Scientist: The target is the phosphocarrier protein HPr from Treponema pallidum: MVVKTVRVLNRAGVHARPAALIVQAASRFDSKIMLVRDTIRVNAKSIMGVMAMAAGCGSELELVVEGPDEVAALSAIERLFQNKFEEE

The starting binder is a nanobody, numbered sequentially rather than by an antibody scheme: EVQLVESGGGLVQPGRSLTLSCAASGFTVSTSMMGWYRQAPGKQRELVAAIRSRSTGYADSVKGRFTISRDNAKNSIYLQMNSLRPEDTALYYCARYDFDDEDVAELVWGQGTQVTVSS

Backbone model:
């Protein structure tokens, strides 16, 4: 199991396009991937889950990954946050 | 009714050790994902350690010093904290996750136990 804090850095936050990027990246891996915001945890492979998180710019999230490819999965999702989902 | 009760906090000197306990009721710890969080004054709550089945994960700031464990017979989890530093001073919370099947779920938290590391 690997864990990391990630921050939403893009101005628009986790709207439909970033949510789709997260789900697309997460779905490539066998590991279970969870995002936690405050008291809510979501399945990072679910578009409904990621959208329900409603994470705005500046939000800090806990990324929790557990499975056979957990290190690669963590890196792929973290990269999306670091690159601001290719947005401003 | 799901409940989590943390205990074992206290005032200790830097370099010493503490063991935190979390007694769970209303669910089975062995089939859940559980974690320890902490909140220092003026800061956001942060994940310290998590456990599911045989897998454990740690925040970088505590890796190598803290160990999460589970006792299924007592329906409890523990946090062994070694080489404590003043920066570890916080209110420590036990949390229940649910990793399976639901797209969205709310975490369940205890009331917390205070750890103070001071010389």
């Amino acid at each position: 199991m690997v864990v990391k804090t990630v921050r939403v850095l893009n101005r628009a936050g986790v709207h439909a396009r970033p949510a789709a990027l997260i789900v697309q990246a997460a779905s490539r891996f066998d590991s279970k991937i969870m995002l936690v915001r405050d008291t809510i945890r979501v399945n990072a492979k679910s578009i409904m889950g990621v959208m329900a998180m409603a994470a705005g710019c500046g939000s800090e999230l806990e990324l929790v990954v557990e499975g056979p490819d957990e290190v690669a999965a963590l890196s792929a999702i973290e990269r999306l946050f670091q690159n601001k989902f290719e947005e401003e | 009714e799901v409940q989590l009760v943390e205990s074992g906090g206290g005032l200790v000197q830097p370099g010493r050790s503490l063991t935190l306990s979390c007694a769970a009721s209303g669910f089975t710890v062995s089939t859940s994902m559980m974690g320890w969080y902490r909140q220092a004054p003026g800061k956001q709550r942060e994940l310290v350690a998590a456990i599911r089945s045989r897998s454990t994960g740690y925040a970088d700031s505590v890796k190598g010093r803290f160990t999460i464990s589970r006792d299924n017979a007592k329906n409890s989890i523990y946090l062994q904290m070694n080489s404590l530093r003043p920066e570890d001073t916080a209110l420590y919370y036990c949390a229940r996750y649910d990793f399976d099947d639901e797209d969205v779920a709310e975490l369940v938290w205890g009331q917390g136990t205070q750890v103070t590391v001071s010389s």

How does it sit?

Colleague: All structures and binding outcomes here are computed, not measured. The binder's CDR3 runs along a target strand, with D103, A105 and L107 forming backbone hydrogen bonds to the target's N43, R41 and T39. Binder M33 and F99 lie against target M34, and R52 in CDR2 forms a salt bridge with target E66. This design is our first template, and any variant that improves on the template replaces it.

Scientist: What does L107->Q do? That leucine rests against the target's T39 and R41.

Colleague: The variant is inferior by the score. Glutamine keeps the backbone bond and packing with T39 but loses R41, suggesting that a polar amide fits poorly against arginine's hydrocarbon stem.

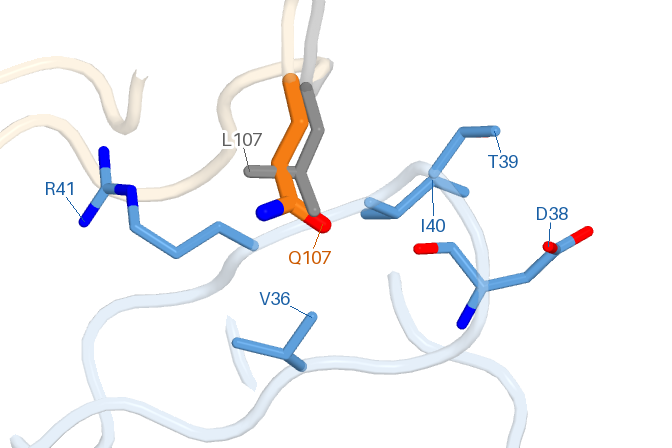
L107->Q near target T39 and R41, with the old side chain gray, the new one orange and target residues blue. Here and below, any dashes link polar atoms that lie close in one sampled model; a bond that most other predictions lack is treated as absent in the text.

Scientist: And L107->N, a shorter amide in place of the same leucine?

Colleague: It is probably less likely to bind, by the model. Asparagine also holds target T39 and gives up R41, consistent with a preference for nonpolar packing here.

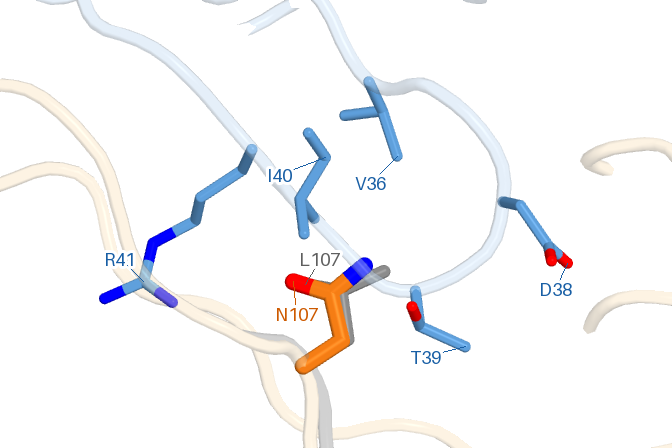
L107->N beside target T39, I40 and R41.

Scientist: F99 in CDR3 touches the target's K32 and M34. What about F99->W?

Colleague: That is superior by the score and becomes the template. Tryptophan keeps both contacts, reaches target V64 and adds a backbone hydrogen bond to K32. The larger ring plausibly covers more of this nonpolar patch. Binder D101 also gains a salt bridge with K32.

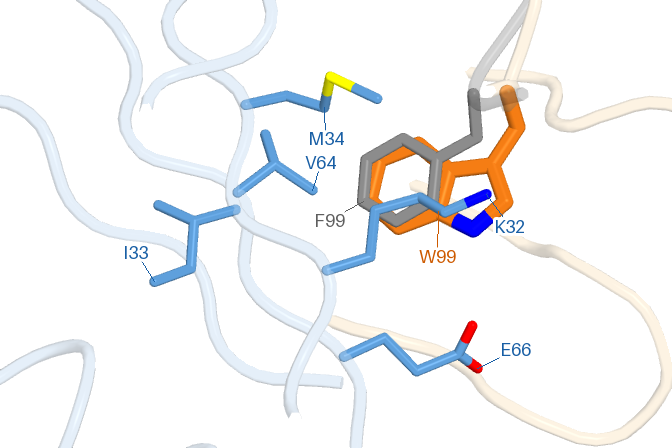
F99->W among target K32, M34 and V64.

Scientist: Binder A105 leans on target R41 and pairs with its backbone. How does A105->D fare?

Colleague: The score is essentially unchanged, so the template keeps alanine. Aspartate retains the backbone bond and forms a salt bridge with R41, whose benefit may be offset by the cost of pulling water away from the charges.

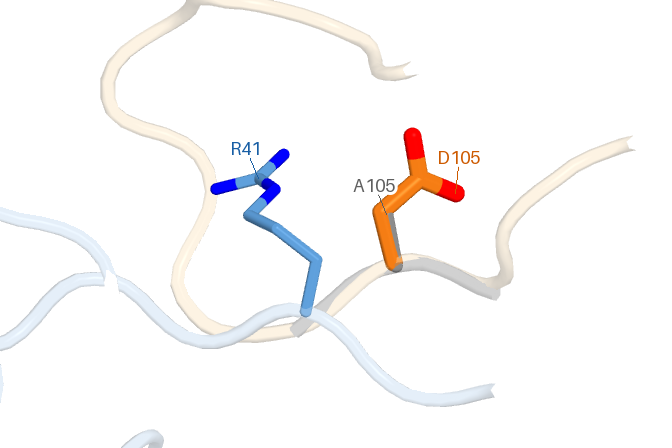
A105->D next to target R41.

Scientist: Consider R52->T/G57->L/D100->E. Binder R52 and D100 form salt bridges with target E66 and R41, while G57 only grazes target M1 and V3.

Colleague: By the model, this is far less likely to bind. T52 meets target M1, L57 meets V3 and E100 lies against R41, but both salt bridges disappear. Their loss is a likely cause, though the edits are not separated.

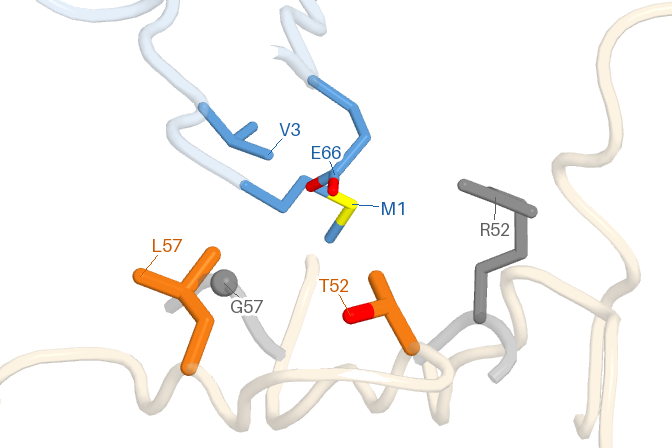
R52->T/G57->L with target M1, V3 and E66.

Scientist: What of E102->D in CDR3, where the glutamate has a backbone hydrogen bond to target R41?

Colleague: It comes out about level by the score and is not kept. The same bond persists, which may be why side-chain length matters little.

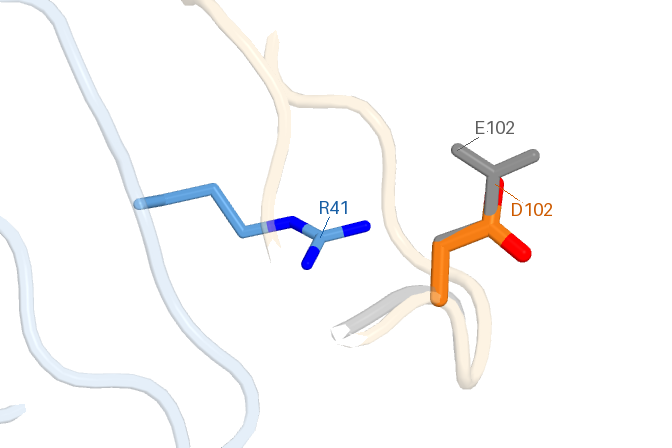
E102->D beside target R41.

Scientist: And E102->G/D103->G/A105->D? Binder E102 and A105 contact target R41, while D103 bonds to target N43 and S46 and touches M48.

Colleague: That variant is far inferior by the score. G102 loses R41, G103 keeps only the N43 backbone bond, and D105 bridges to R41. Since A105->D alone is neutral, suspicion falls on the glycines, which remove contacts and may loosen the loop.

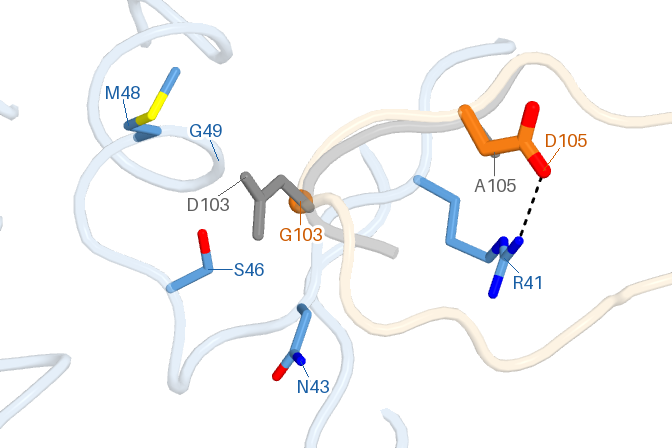
D103->G/A105->D with target R41, N43, S46 and M48.

Scientist: A59 in CDR2 hardly reaches target V3. What happens with A59->Y?

Colleague: Binding becomes far less likely, by the model. Tyrosine merely brushes target V3 and T5, while binder D60 loses a salt bridge to target K4, and binder S55 a hydrogen bond to target E66. The added bulk may shift how the binder sits.

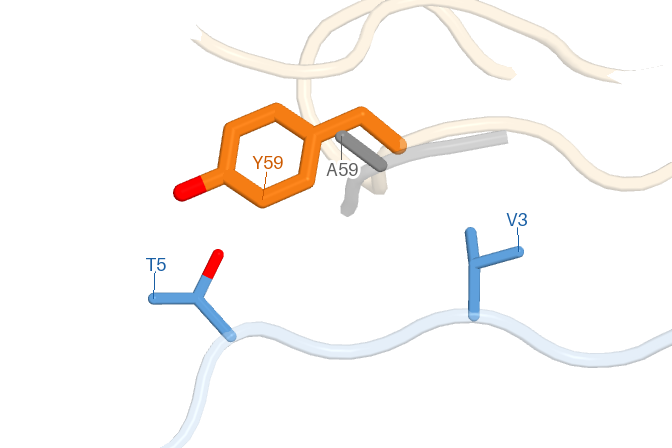
A59->Y near target V3 and T5.

Scientist: How about S55->G/W99->F/A105->S? Binder S55 bonds to target M1 and E66, W99 covers target K32, M34 and V64, and A105 sits against target R41.

Colleague: By the score, it is far inferior. Glycine loses both bonds and phenylalanine no longer reaches V64, although S105 hydrogen-bonds to R41. Undoing the tryptophan probably contributes, but the other edits may too.

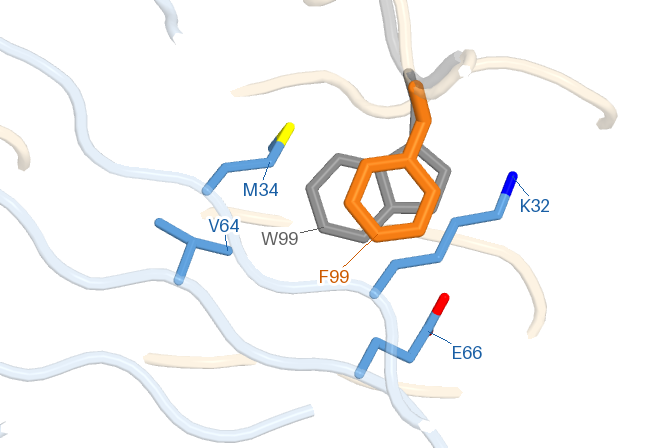
W99->F among target K32, M34, V64 and E66.

Scientist: Binder D101 has its salt bridge to target K32 and a backbone bond to target N43. What does D101->S do?

Colleague: The model finds it about as likely to bind, and the template stays. Serine makes no lasting target contact, so those interactions appear dispensable.

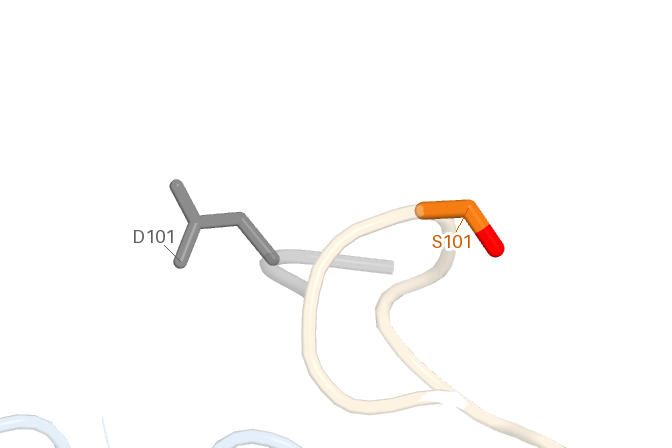
D101->S, with the old binder laid onto the new pose and no target residue close enough to draw.

Scientist: V104 in CDR3 nestles against target V42 and G49. What about V104->E?

Colleague: It is inferior by the score. Glutamate only skims the target around V42 and A52, presumably because a charge is poorly suited to this nonpolar spot between strand and helix.

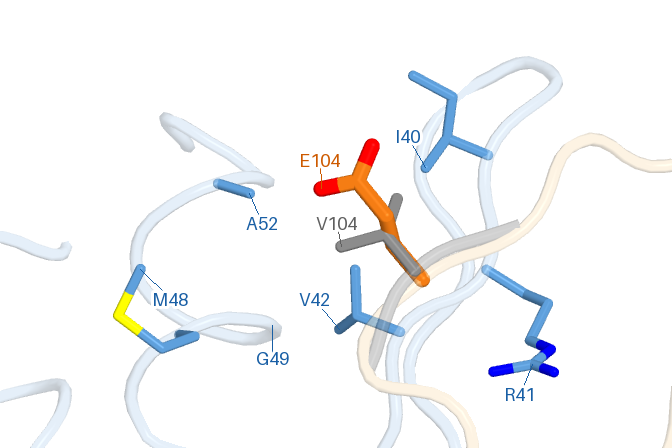
V104->E near target I40, V42, G49 and A52.

Scientist: And V104->W, replacing the same valine?

Colleague: This one is less likely to bind, by the model. Tryptophan keeps target V42 and G49 and adds A52, but binder S55 and W99 each lose a hydrogen bond. Fitting the large ring may disturb the rest of the interface.

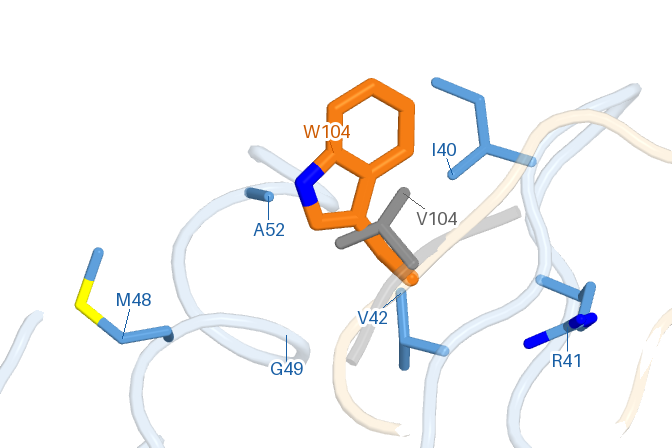
V104->W with target V42, G49 and A52.

Scientist: Binder E106 makes only glancing contact with target T39 and I40. How does E106->S do?

Colleague: The score marks it as inferior. Serine touches those residues just as lightly, and the contacts offer no clear explanation.

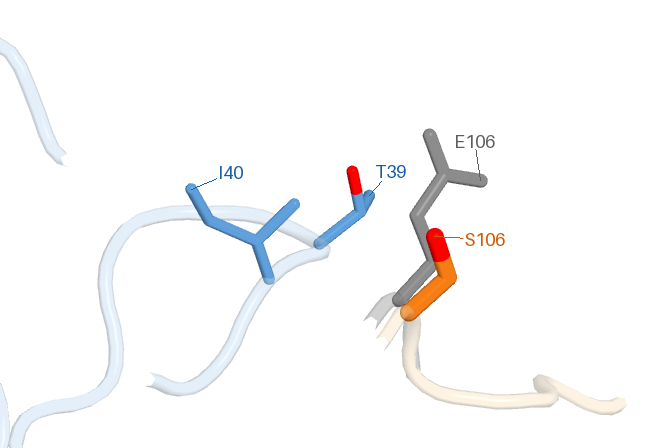
E106->S beside target T39 and I40.

Scientist: Take I51->Q/W99->R/A105->Y. Binder I51 grazes target M1, W99 lies over target K32, M34 and V64, and A105 touches target R41.

Colleague: The model rates it less likely to bind. Q51 remains peripheral, Y105 keeps just the backbone bond, and R99 leaves the tryptophan's patch. Losing that ring is a plausible cause, though not isolated, and binder R52 also loses its salt bridge.

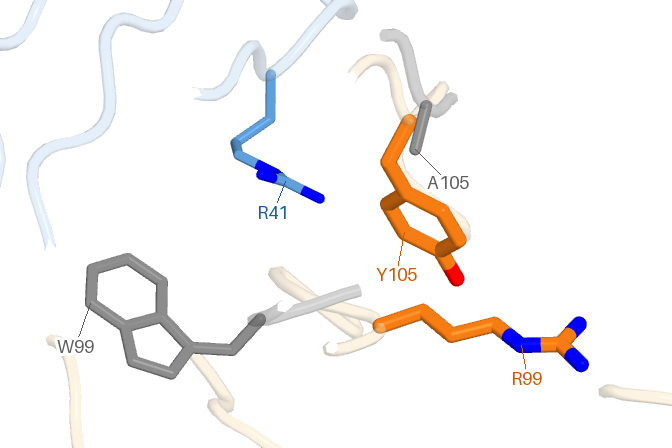
W99->R/A105->Y near target R41, with the old binder laid onto the new pose.

Scientist: What about A50->L/G57->W/D100->E? Binder A50 and G57 scarcely touch the target around M1, and D100 bridges to target R41.

Colleague: It is probably inferior by the score. L50 contacts target M1 and V64, and W57 contacts M1 and V3. However, E100 loses the salt bridge and binder L47 comes away from target V3 and E62, so the new packing may cost more than it provides.

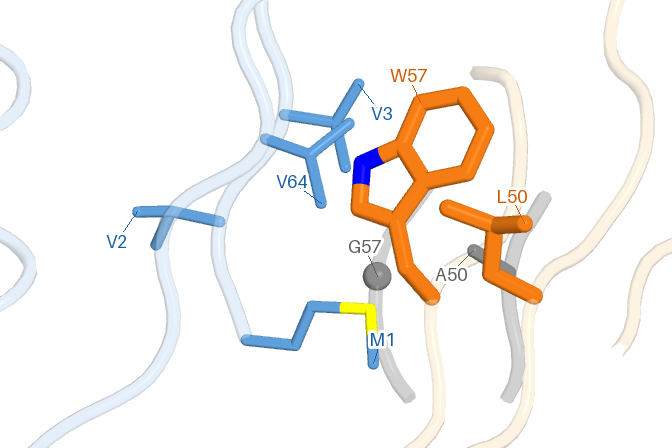
A50->L/G57->W with target M1, V3 and V64.

Scientist: And E102->S/A105->D/E106->L? Binder E102 and A105 bond through their backbones to target R41, and E106 brushes target T39 and I40.

Colleague: This is far more likely to bind, by the model, and all three edits enter the template. S102 adds another hydrogen bond to R41, D105 keeps its backbone bond without a salt bridge, and L106 only grazes T39. Binder W109 also gains a bond to target D38's backbone. The added bonds may help, but no single edit can take the credit.

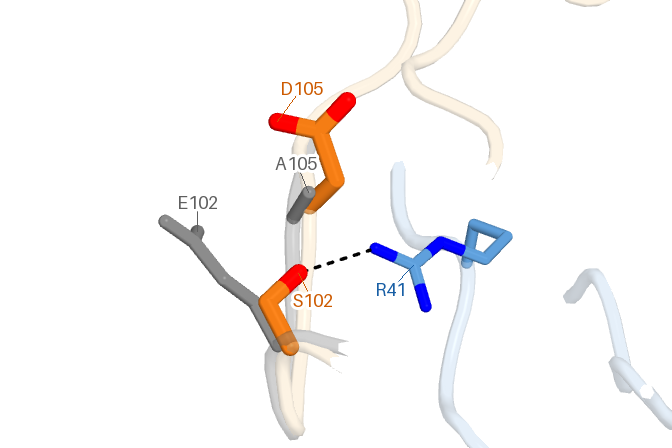
E102->S/A105->D around target R41.

Scientist: In this template, Y97 in CDR3 rests on target V36 and R41. What does Y97->S do?

Colleague: The result is inferior by the score. Serine loses V36 and hardly reaches R41, suggesting that the ring supplies useful packing.

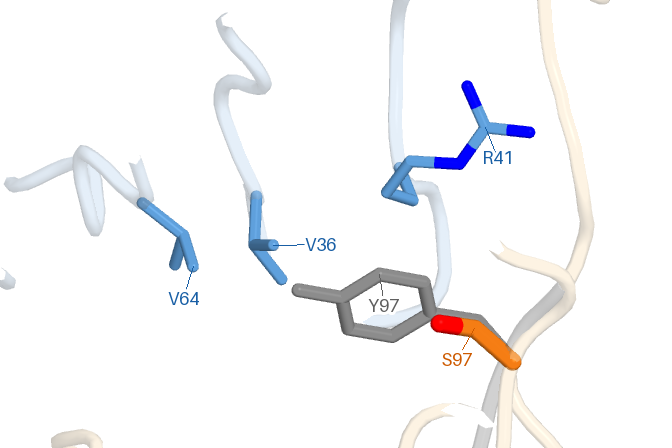
Y97->S near target V36, R41 and V64.

Scientist: What about R52->K, at the binder's salt bridge with target E66?

Colleague: By the model, binding is less likely. Lysine keeps the charge but loses the bridge and just brushes target M1. Arginine's reach and broad charged tip seem to matter.

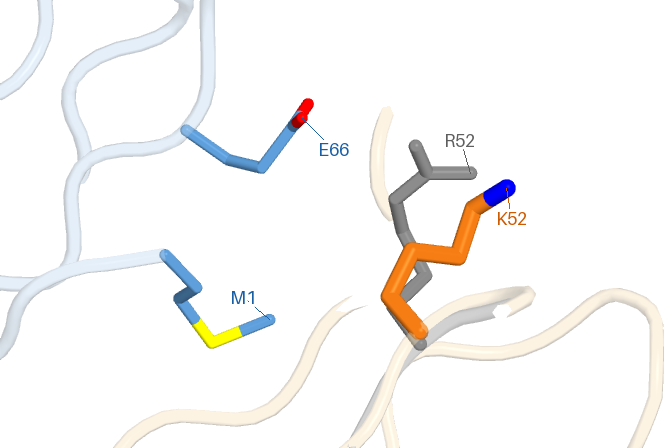
R52->K with target M1 and E66.

Scientist: Binder L107 now touches target V36, T39, I40 and R41. How does L107->I fare?

Colleague: It is slightly superior by the score and becomes the template. Isoleucine preserves those contacts and the T39 backbone bond, while binder Y37 gains contact with target V36. Its branching near the backbone may suit the strand-like shape.

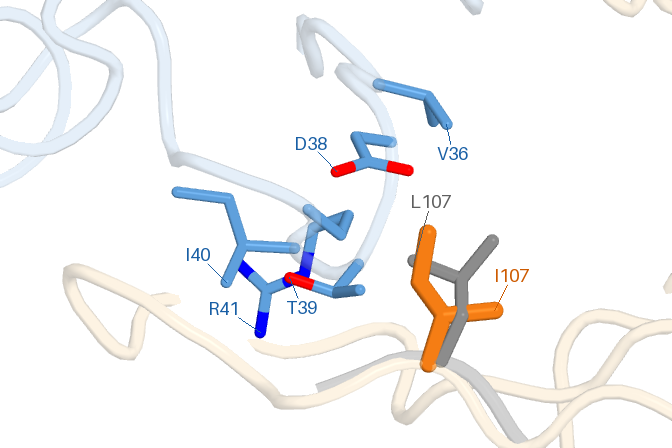
L107->I among target V36, T39, I40 and R41.

Scientist: Which design is best overall?

Colleague: The one carrying F99->W/E102->S/A105->D/E106->L/L107->I. It is far superior to the start by the score, and its interface is predicted with confidence: EVQLVESGGGLVQPGRSLTLSCAASGFTVSTSMMGWYRQAPGKQRELVAAIRSRSTGYADSVKGRFTISRDNAKNSIYLQMNSLRPEDTALYYCARYDWDDSDVDLIVWGQGTQVTVSS

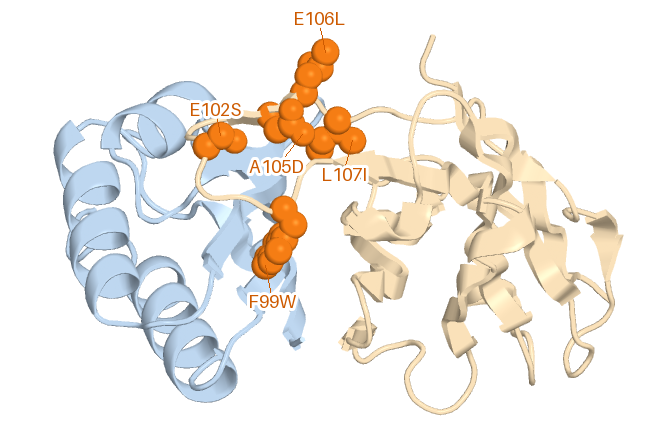
The final complex, with the target pale blue, the binder pale orange and side chains that differ from the start as orange spheres.

Scientist: So what does this target want from a binder?

Colleague: The predictions favor a CDR3 whose backbone pairs with target T39, R41 and N43, supported by well-sized nonpolar side chains. On the binder, that means tryptophan at 99 over target M34 and V64, tyrosine at 97, a compact valine at 104, and isoleucine or leucine at 107. They also favor arginine at 52 facing target E66, and S102, D105 and L106 as a set. Binder S55, D100 and D103 look worth keeping for their polar contacts, though each is changed only alongside other edits.

The predictions argue against amides at 107, glutamate or tryptophan at 104, serine at 97 or 106, lysine at 52, tyrosine at 59, and probably paired glycines at 102 and 103. Extra bulk appears useful only where it adds packing while leaving the rest of the interface largely in place.